Fitting a nanobody to a papain-family protein from Brassicaceae

How does a binder cover exposed hydrophobic side chains without stripping water from nearby polar groups and leaving them unpaired? That is the problem posed by this site on a Peptidase C1A papain C-terminal domain-containing protein from Brassicaceae, where methionines and aromatic rings lie among aspartates and open loop backbone.

The target sequence: MYIWTGGCWAFSAVAAVEGVTKIARGNLVSLSEQQLLDCDREHNNGCSGGIMSDAFSYIIKNRGIASEQAYPFQMKEGICRYNGRPTASIRGFQTVPSNNERALLEAVSRQPVSVSIDADGPGFMHYSGGVYDEPYCGTSVNHAVTFVGYGTSPEGIKYWLAKNSWGETWGENGYIRIRRDVEWPQGMCGVAQYAFYPVA

The starting nanobody (VHH): QVQLQESGGGSVQAGGSLRLSCVASGSVSIIRVMDWYRQAPGKQRELVAGISRSGRTLYGDFVKGRFTISRDNAKNTVYLQMDSLKPEDTAVYYCAALTVDFGREIITYWGHGTQVTVSS

Structure prediction before any mutation:
Amino acid sequence: MYIWTGGCWAFSAVAAVEGVTKIARGNLVSLSEQQLLDCDREHNNGCSGGIMSDAFSYIIKNRGIASEQAYPFQMKEGICRYNGRPTASIRGFQTVPSNNERALLEAVSRQPVSVSIDADGPGFMHYSGGVYDEPYCGTSVNHAVTFVGYGTSPEGIKYWLAKNSWGETWGENGYIRIRRDVEWPQGMCGVAQYAFYPVA
Amino acid sequence: QVQLQESGGGSVQAGGSLRLSCVASGSVSIIRVMDWYRQAPGKQRELVAGISRSGRTLYGDFVKGRFTISRDNAKNTVYLQMDSLKPEDTAVYYCAALTVDFGREIITYWGHGTQVTVSS
């Protein structure tokens, strides 16, 4: 069982569902992380941690997730207040084949993907820009982000573009570029180990 | 709530060494990274070094191997060993503890600072 501290798993799962919903339906909606924190309690633990695949399973079983407007974020976990009025739903989810950055690339080329990473250390905490190429970045995943794209920097360094949940003042306006296509199968910071995406 | 207390500052001749200590108290289990910063008169505060609970480190470019950050998790203490000190290292050195509030925002707690003076 992977335990991520805080609510990062909920932010990652919601960002992935928002992304695939926009792709499938043509409109962008903001969805409720608070519903996941409060209501997805069978296998997830609110602000004490959770896993994005279990969040997707909850959304499937619940037959949807409410909008952020209908179920706003409250900066703490609380009692489930879902009223049965979803704004988006998903049919399923898929696990990206582990330790395979090519498979991850194929998935990210089609839609946002929830990705587990090793964010331990001052390098990640102090990230302010550029392609993250931390030599001591491990593969013991402990954080969740959402991959929304990929590219190559002007210097020729391939990267993943990831949305973090630590606000706009962190990184590149809340985003990080993480080095892509490294020599080990787990990927930089373990990005290729535990990745999941919802199916609209 | 995290409280930080620095010690070990003082005056030394150029080429000398000092060892700074920072003791954390309060909610220490929420601390992700402990940092040392410094601020010279008329200058911006700058990162000297940082260390995680697992011992992963980051150093400012100006350090160039002269300083070493370390920690004793049992004592909730981080250290900055400063060797080959230069007059340019004269500054107030601050300990900082970085936390992430509800997984959404980095919150930094600051110590009071300790003066380091390096004379030529």
């Amino acid at each position: 069982m992977y335990i991520w501290t805080g609510g990062c798993w909920a932010f990652s799962a919601v960002a992935a569902v928002e992304g695939v919903t926009k792709i499938a339906r043509g409109n962008l909606v903001s969805l409720s992380e608070q519903q996941l924190l409060d209501c997805d309690r069978e296998h997830n633990n609110g602000c004490s941690g959770g896993i994005m695949s279990d969040a997707f399973s909850y959304i499937i079983k619940n037959r949807g997730i409410a909008s952020e407007q209908a179920y706003p974020f409250q900066m703490k976990e609380g009692i489930c207040r879902y009223n049965g009025r979803p704004t988006a739903s998903i049919r399923g989810f898929q696990t990206v084949p582990s330790n395979n950055e090519r498979a991850l690339l194929e998935a990210v080329s089609r839609q946002p993907v929830s990705v587990s990473i090793d964010a331990d250390g001052p390098g990640f905490m102090h990230y302010s820009g550029g392609v993250y190429d931390e030599p001591y970045c491990g593969t013991s995943v402990n954080h969740a982000v959402t991959f929304v794209g990929y590219g190559t920097s002007p210097e020729g360094i391939k990267y993943w573009l990831a949305k973090n949940s630590w606000g706009e003042t962190w990184g590149e306006n809340g985003y990080i570029r993480i080095r892509r296509d490294v020599e080990w199968p787990q990927g930089m910071c373990g990005v290729a180990q535990y990745a999941f995406y919802p199916v609209a | 709530q995290v409280q930080l207390q620095e010690s070990g500052g003082g005056s030394v001749q150029a080429g000398g060494s000092l060892r700074l200590s920072c003791v954390a108290s309060g909610s220490v289990s929420i601390i992700r990274v402990m940092d040392w910063y410094r601020q010279a008169p008329g200058k911006q505060r700058e990162l000297v070094a940082g260390i995680s609970r697992s011992g992963r480190t980051l150093y400012g470019d100006f350090v160039k191997g002269r300083f070493t950050i370390s920690r004793d998790n049992a004592k909730n203490t981080v250290y900055l060993q400063m060797d080959s000190l230069k007059p340019e290292d004269t500054a107030v050195y601050y300990c900082a503890a970085l936390t992430v509030d509800f997984g959404r925002e980095i919150i930094t707690y600051w110590g009071h600072g300790t003066q380091v003076t390096v004379s030529s």

All structures and binding changes here are computed predictions, not laboratory observations. Residues are numbered sequentially along each chain rather than by an antibody scheme. Each candidate makes one or more swaps in the nanobody and is compared with the baseline, the best design up to that point.

1. What does p.Val33Ala do in CDR1? Predicted affinity is far lower, so the baseline stays. Val33 rests against target Pro122 and Met125, whereas alanine holds no steady contact. Binder Arg56 also loses its hydrogen bond to the backbone of target Asp120. New packing by binder Arg56 and Phe102 does not compensate, which suggests that valine's methyl groups fill an important hydrophobic space.

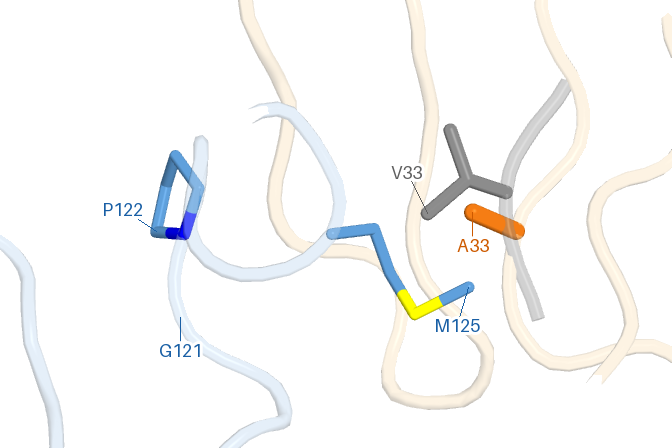
The swap p.Val33Ala, with the old side chain gray, the new one orange, and target Gly121, Pro122 and Met125 blue. Only one of the repeated predictions is pictured each time, with dashes for its possible hydrogen bonds; some don't hold up in repeat predictions, and the text doesn't count them.

2. How does p.Ser54Ile/p.Arg56Gln/p.Arg104Trp, spanning CDR2 and CDR3, compare? It is a poorer predicted binder and is dropped. Ile54 loses serine's hydrogen bond to target Asp120, and Gln56 trades salt bridges with target Asp118 and Asp120 for contact with Tyr136. Trp104 covers more of the surface around target Phe73 but loses a backbone hydrogen bond to Gly167. The lost polar pairings may outweigh the added packing, though no single swap can be blamed.

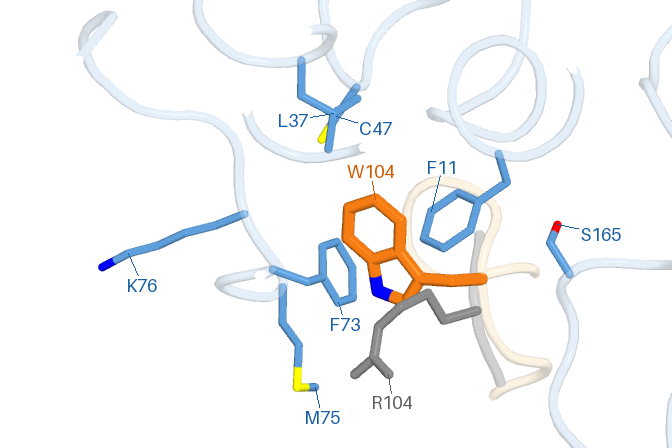
The swap p.Arg104Trp among target Phe11, Cys47, Phe73, Met75 and Lys76.

3. What follows from p.Leu58Asp in CDR2? Predicted affinity is about the same, and leucine stays. Aspartate keeps the contact with target Pro122, gives up the one with His126, and sits near the like charge of target Glu134. These changes look unfavorable, and the contacts do not explain why they are tolerated.

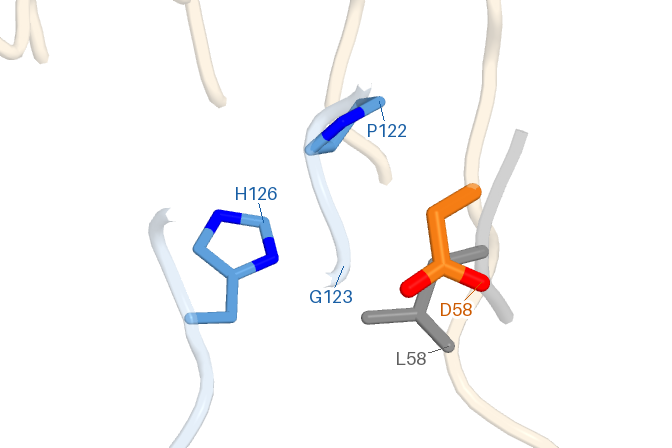
The swap p.Leu58Asp beside target Pro122, Gly123 and His126.

4. How does the nanobody respond to p.Ile51Tyr in CDR2? It is predicted to bind more weakly, so isoleucine remains. Both residues only graze target Pro122. Binder Ser52 and Ser54 gain contacts with target Asp120, but binder Arg56 loses its salt bridge there, and binder Asp35 stops packing against target His126. The larger ring probably acts indirectly, by displacing its neighbors.

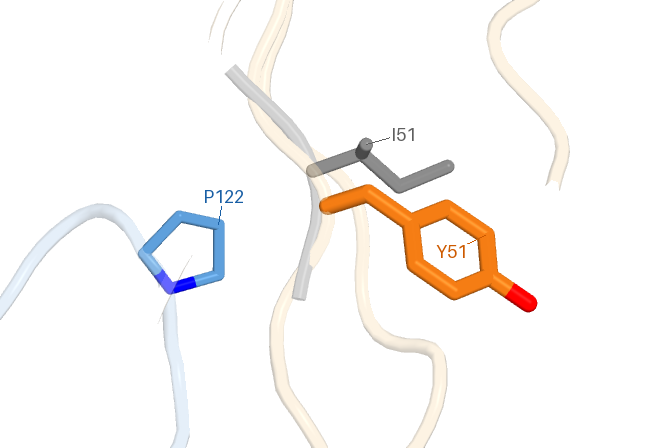
The swap p.Ile51Tyr near target Pro122.

5. What is the effect of p.Ser54Ala/p.Leu98Val/p.Arg104Ala, which trims CDR2 and CDR3? The set is predicted to diminish binding and is not kept. Ala54 lacks the hydroxyl that bonds to target Asp120. Val98 still meets target Met125, and Ala104 still meets target Phe11 and Phe73, though without the backbone bond to Gly167. Binder Asp35, Leu47 and Leu58 all lose their packing against target His126, so the cost may be spread across the interface.

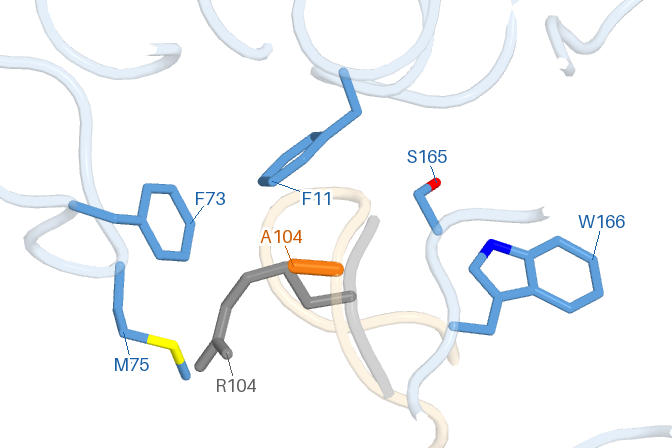
The swap p.Arg104Ala with target Phe11, Phe73, Met75, Ser165 and Trp166.

6. What happens with p.Leu58Pro? This candidate is a far poorer predicted binder and is discarded. Leucine lies against target Pro122 and His126, but the proline variant cannot be placed reliably on the target, so its contacts are unknown. Proline restricts the backbone and removes an amide hydrogen, which might distort this end of CDR2.

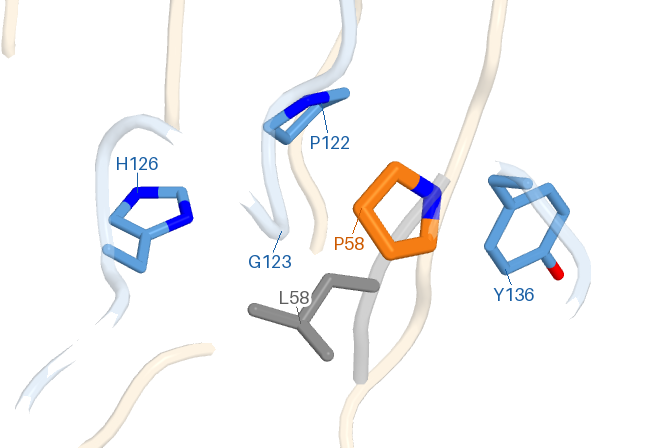
The swap p.Leu58Pro with target Pro122, Gly123, His126 and Tyr136.

7. And p.Leu58Val, at the same position? Predicted affinity is lower, and leucine again stays. Valine reaches target Pro122 but not His126. That cannot be the whole reason, since aspartate loses the same contact without penalty. Here binder Asp35 also loses its packing against target His126, so branching close to the backbone may disturb the surrounding fit.

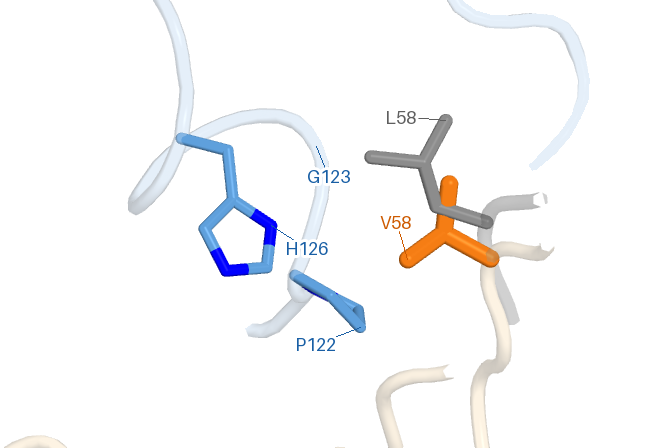
The swap p.Leu58Val beside target Pro122, Gly123 and His126.

8. What does removing a CDR2 hydroxyl with p.Ser52Ala do? Predicted binding is essentially unchanged, and the baseline stands. Serine and alanine both only brush target Asp120, Gly121 and Pro122, so the hydroxyl seems to contribute little in this setting.

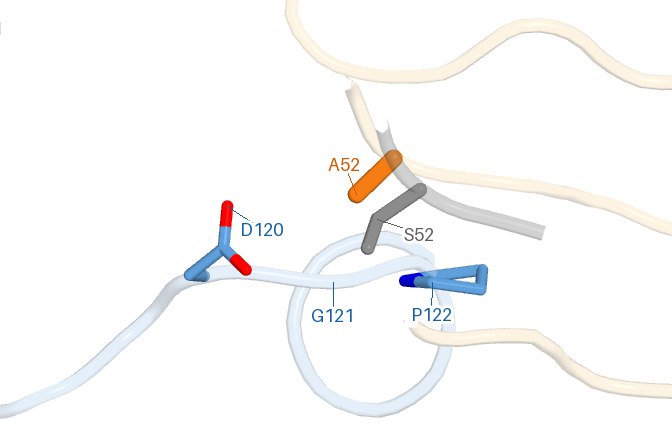
The swap p.Ser52Ala facing target Asp120, Gly121 and Pro122.

9. How does p.Arg104Thr fare in CDR3? It is predicted to strengthen binding and joins the baseline. Threonine keeps the packing against target Phe11 and Phe73, although the backbone hydrogen bond to target Gly167 disappears. The contacts alone do not explain the gain. A compact, uncharged side chain may sit on these rings at less cost than a long, flexible, charged one.

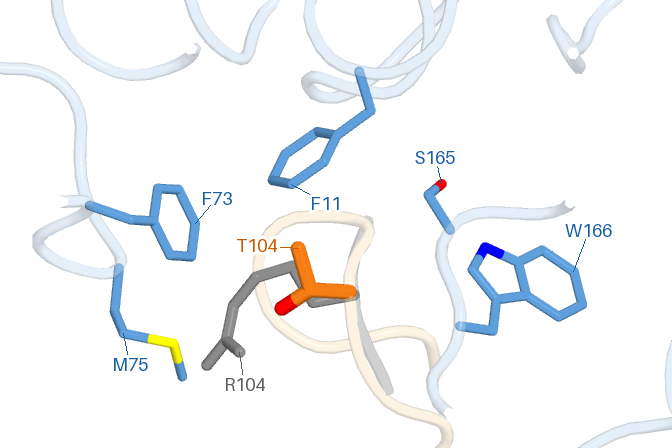
The swap p.Arg104Thr with target Phe11, Phe73, Met75, Ser165 and Trp166.

10. What comes of adding a charge at the base of CDR3 with p.Leu98Lys? Predicted affinity holds level, so the swap is not adopted here. Lysine keeps leucine's contact with target Met125 and also reaches His126. Its hydrocarbon stem can apparently stand in for leucine, with the extra contact perhaps offset by the cost of sheltering a charge.

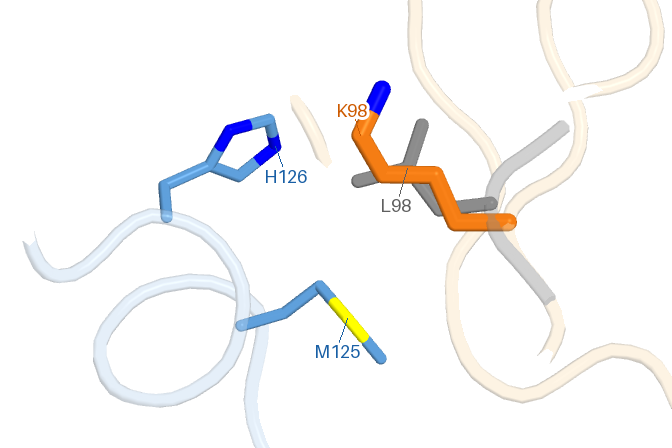
The swap p.Leu98Lys next to target Met125 and His126.

11. What does p.Asp101Pro do in the middle of CDR3? The nanobody is predicted to bind more tightly, and this candidate becomes the baseline. Aspartate has no lasting contact with the target, and proline only skims target Gly6, so direct packing explains little. Proline may steady the loop in a suitable shape, or removing the negative charge may help.

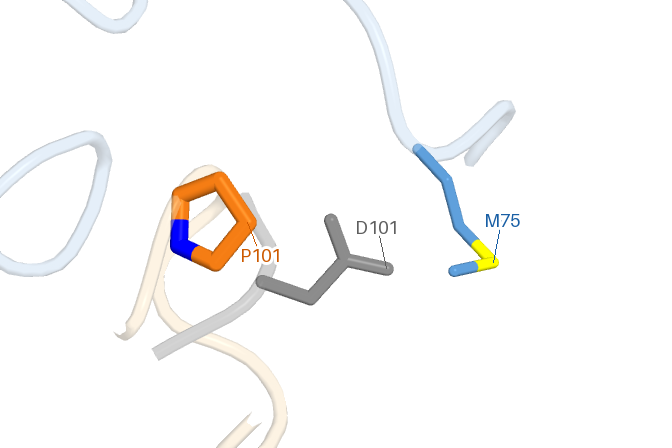
The swap p.Asp101Pro shown with target Met75.

12. What about p.Glu105Pro, farther along that loop? Predicted binding is much the same, and the baseline keeps glutamate. Glutamate lightly touches target Ser165 and Trp166, while proline settles against target Met75. Binder Thr104 gains a hydrogen bond to the backbone of target Ser165, but binder Val100 leaves target Met125. The gains and the loss plausibly cancel.

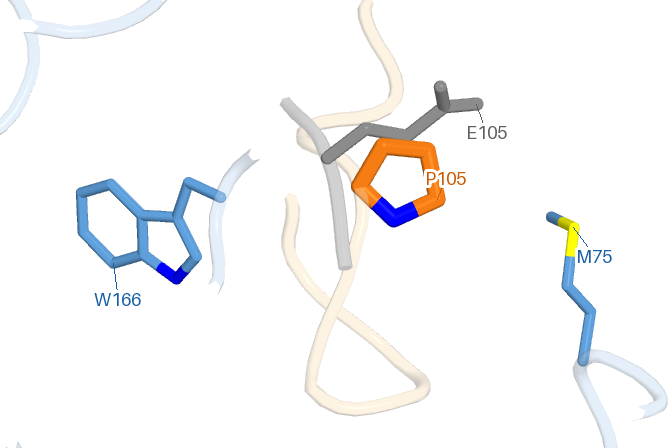
The swap p.Glu105Pro near target Met75 and Trp166.

13. How does p.Arg32Lys in CDR1 compare? It makes no clear difference to predicted affinity and is not retained. Arginine lies against target Thr5 and Met125, while lysine keeps the Met125 contact and hydrogen-bonds to Thr5. Binder Phe102 also picks up target Phe73. Either long, basic side chain appears to serve.

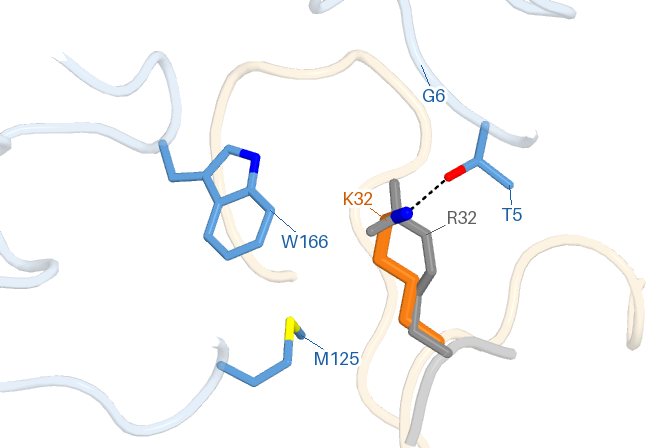
The swap p.Arg32Lys among target Thr5, Gly6, Met125 and Trp166.

14. What results from p.Ser52Asn/p.Leu58Val/p.Phe102Tyr, across CDR2 and CDR3? Predicted affinity is much lower, and the baseline holds. Ser52, which in this baseline hydrogen-bonds to target Asp120, gives way to an asparagine that bonds to that residue's backbone. Binder Ser54 and Arg56 lose their bonds to Asp120, including the salt bridge. Val58 leaves target Pro122 and scarcely reaches His126, while Tyr102 keeps phenylalanine's contact with target Met75. Val58 is unfavorable alone in candidate 7, and the disrupted polar network probably adds to the cost.

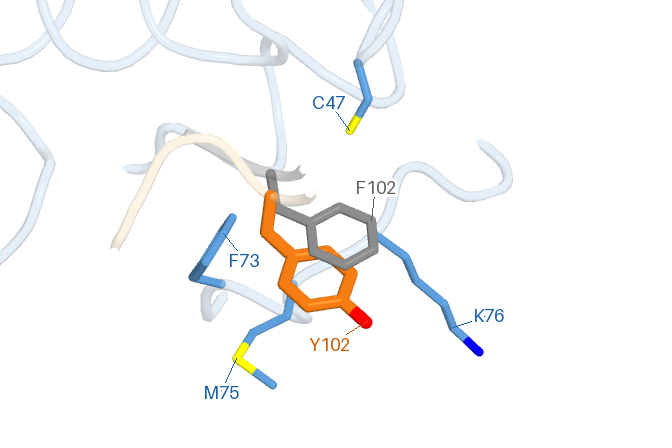
The swap p.Phe102Tyr with target Cys47, Phe73, Met75 and Lys76.

15. Where does p.Ser54Leu/p.Leu98Val/p.Thr104Asn lead? It is predicted to weaken binding and is set aside. Leu54 presses against target Asp120 where serine offers a hydrogen bond. Val98 and Asn104 keep their predecessors' packing partners, binder Ile106 gains target Trp170, and binder Leu58 loses target His126. Covering a carboxylate with hydrocarbon is a plausible cost, but that swap is not tested alone.

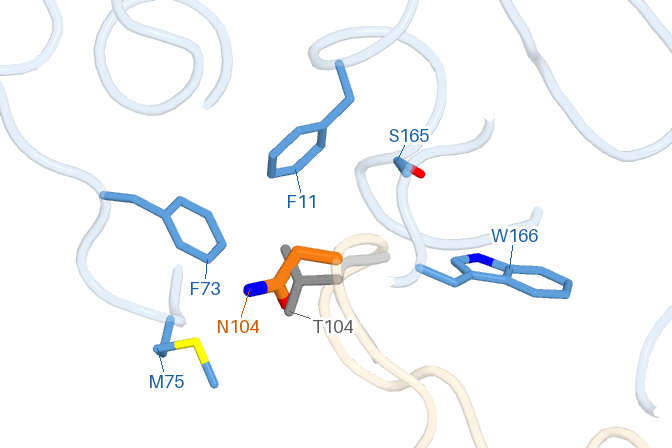
The swap p.Thr104Asn with target Phe11, Phe73, Met75, Ser165 and Trp166.

16. How does p.Ser52Gly/p.Leu98Lys/p.Glu105Pro fare? It is a better predicted binder, and all three swaps enter the baseline. Gly52 gives up serine's hydrogen bond to target Asp120, but the backbones of binder Arg53 and Ser54 now bond to that aspartate. Lys98 adds target His126, and Pro105 meets target Met75. As in candidate 12, binder Thr104 bonds to target Ser165 while binder Val100 leaves target Met125. Glycine may let CDR2 close around the aspartate. The other two swaps are neutral separately, but glycine is never tried alone, so the gain may need the combination.

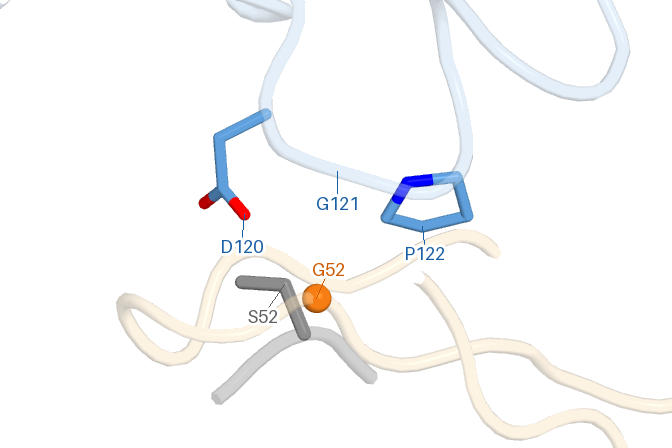
The swap p.Ser52Gly facing target Asp120, Gly121 and Pro122.

17. What does removing a CDR2 charge with p.Arg56Met do? Predicted affinity stays about where it is, and arginine remains. Methionine loses the salt bridges to target Asp118 and Asp120 and the backbone hydrogen bond, but keeps target Cys137 and adds packing against Glu134 and Tyr136. Binder Arg32 gains a bond to the backbone of target Ala119, while binder Val33 loses target Gly121. The new contacts may make up for the salt bridges.

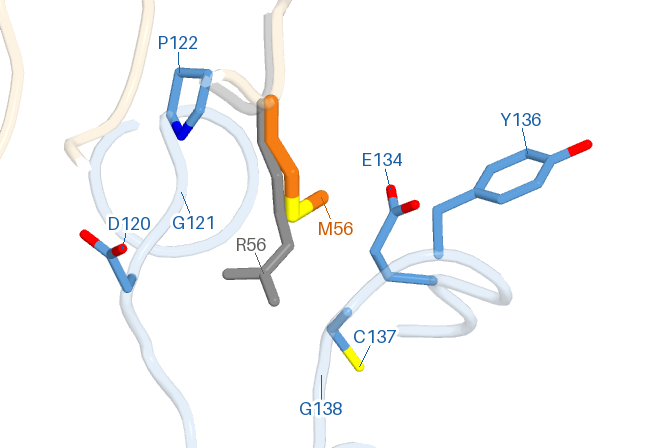
The swap p.Arg56Met among target Asp120, Glu134, Tyr136 and Cys137.

18. What is the effect of p.Ile106Thr in CDR3? The candidate is predicted to bind more weakly, so isoleucine stays. Isoleucine spans target Met125 and Trp166, whereas the smaller, polar threonine reaches only Trp166. Binder Asp35 also loses its packing against target His126. This spot seems to need enough hydrophobic bulk to bridge the methionine and the tryptophan.

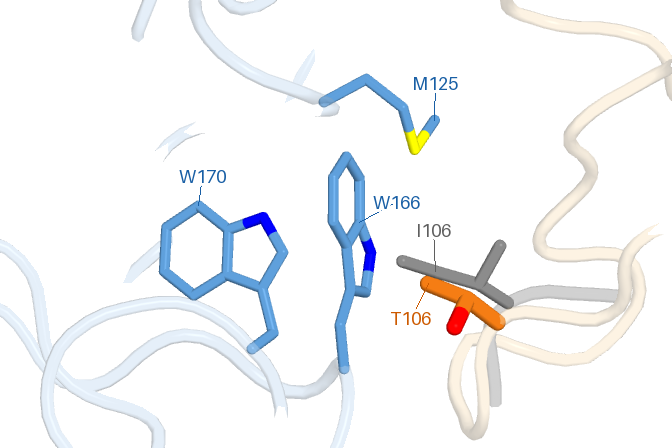
The swap p.Ile106Thr beside target Met125, Trp166 and Trp170.

The best design overall is candidate 16, which carries p.Ser52Gly/p.Leu98Lys/p.Asp101Pro/p.Arg104Thr/p.Glu105Pro. Its predicted affinity is far higher than that of the starting nanobody, and its interface is modelled with confidence.

Its sequence: QVQLQESGGGSVQAGGSLRLSCVASGSVSIIRVMDWYRQAPGKQRELVAGIGRSGRTLYGDFVKGRFTISRDNAKNTVYLQMDSLKPEDTAVYYCAAKTVPFGTPIITYWGHGTQVTVSS

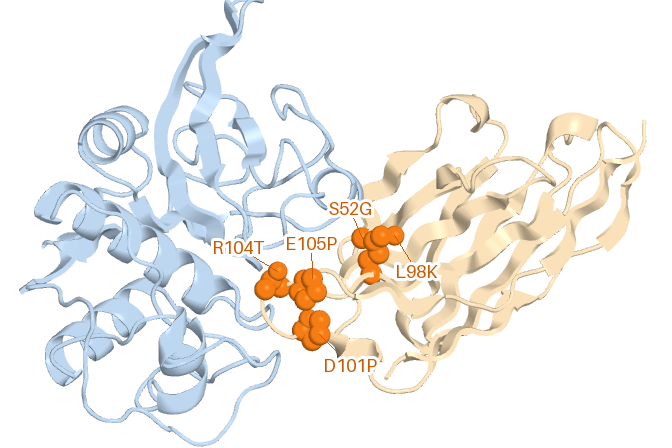
The whole final complex, with the target pale blue, the binder pale orange, and side chains that differ from the start as orange spheres.

What does this target want from a binder? The predictions favor hydrophobic cover over target Pro122, Met125 and Trp166, supplied by binder Val33 and Ile106. At target His126, they favor keeping binder Asp35 both hydrogen-bonded and closely packed, since every candidate that loses this packing is a poorer predicted binder. Nearby, binder position 58 accepts leucine or aspartate, and position 98 accepts leucine or lysine.

Around target Asp120, the predictions favor hydrogen-bond donors from CDR2, with a small residue at binder position 52 and serine at 54, while 56 can be arginine or methionine. In CDR3, they favor threonine at 104 against target Phe11 and Phe73, and proline at 101. Binder Gly52, Lys98 and Pro105 are supported as a set.

The swaps to avoid, on these predictions, are alanine at binder position 33, threonine at 106, tyrosine at 51, and proline or valine at 58. Nonpolar replacements for binder Ser54 also deserve caution, though that evidence comes only from candidates with several swaps.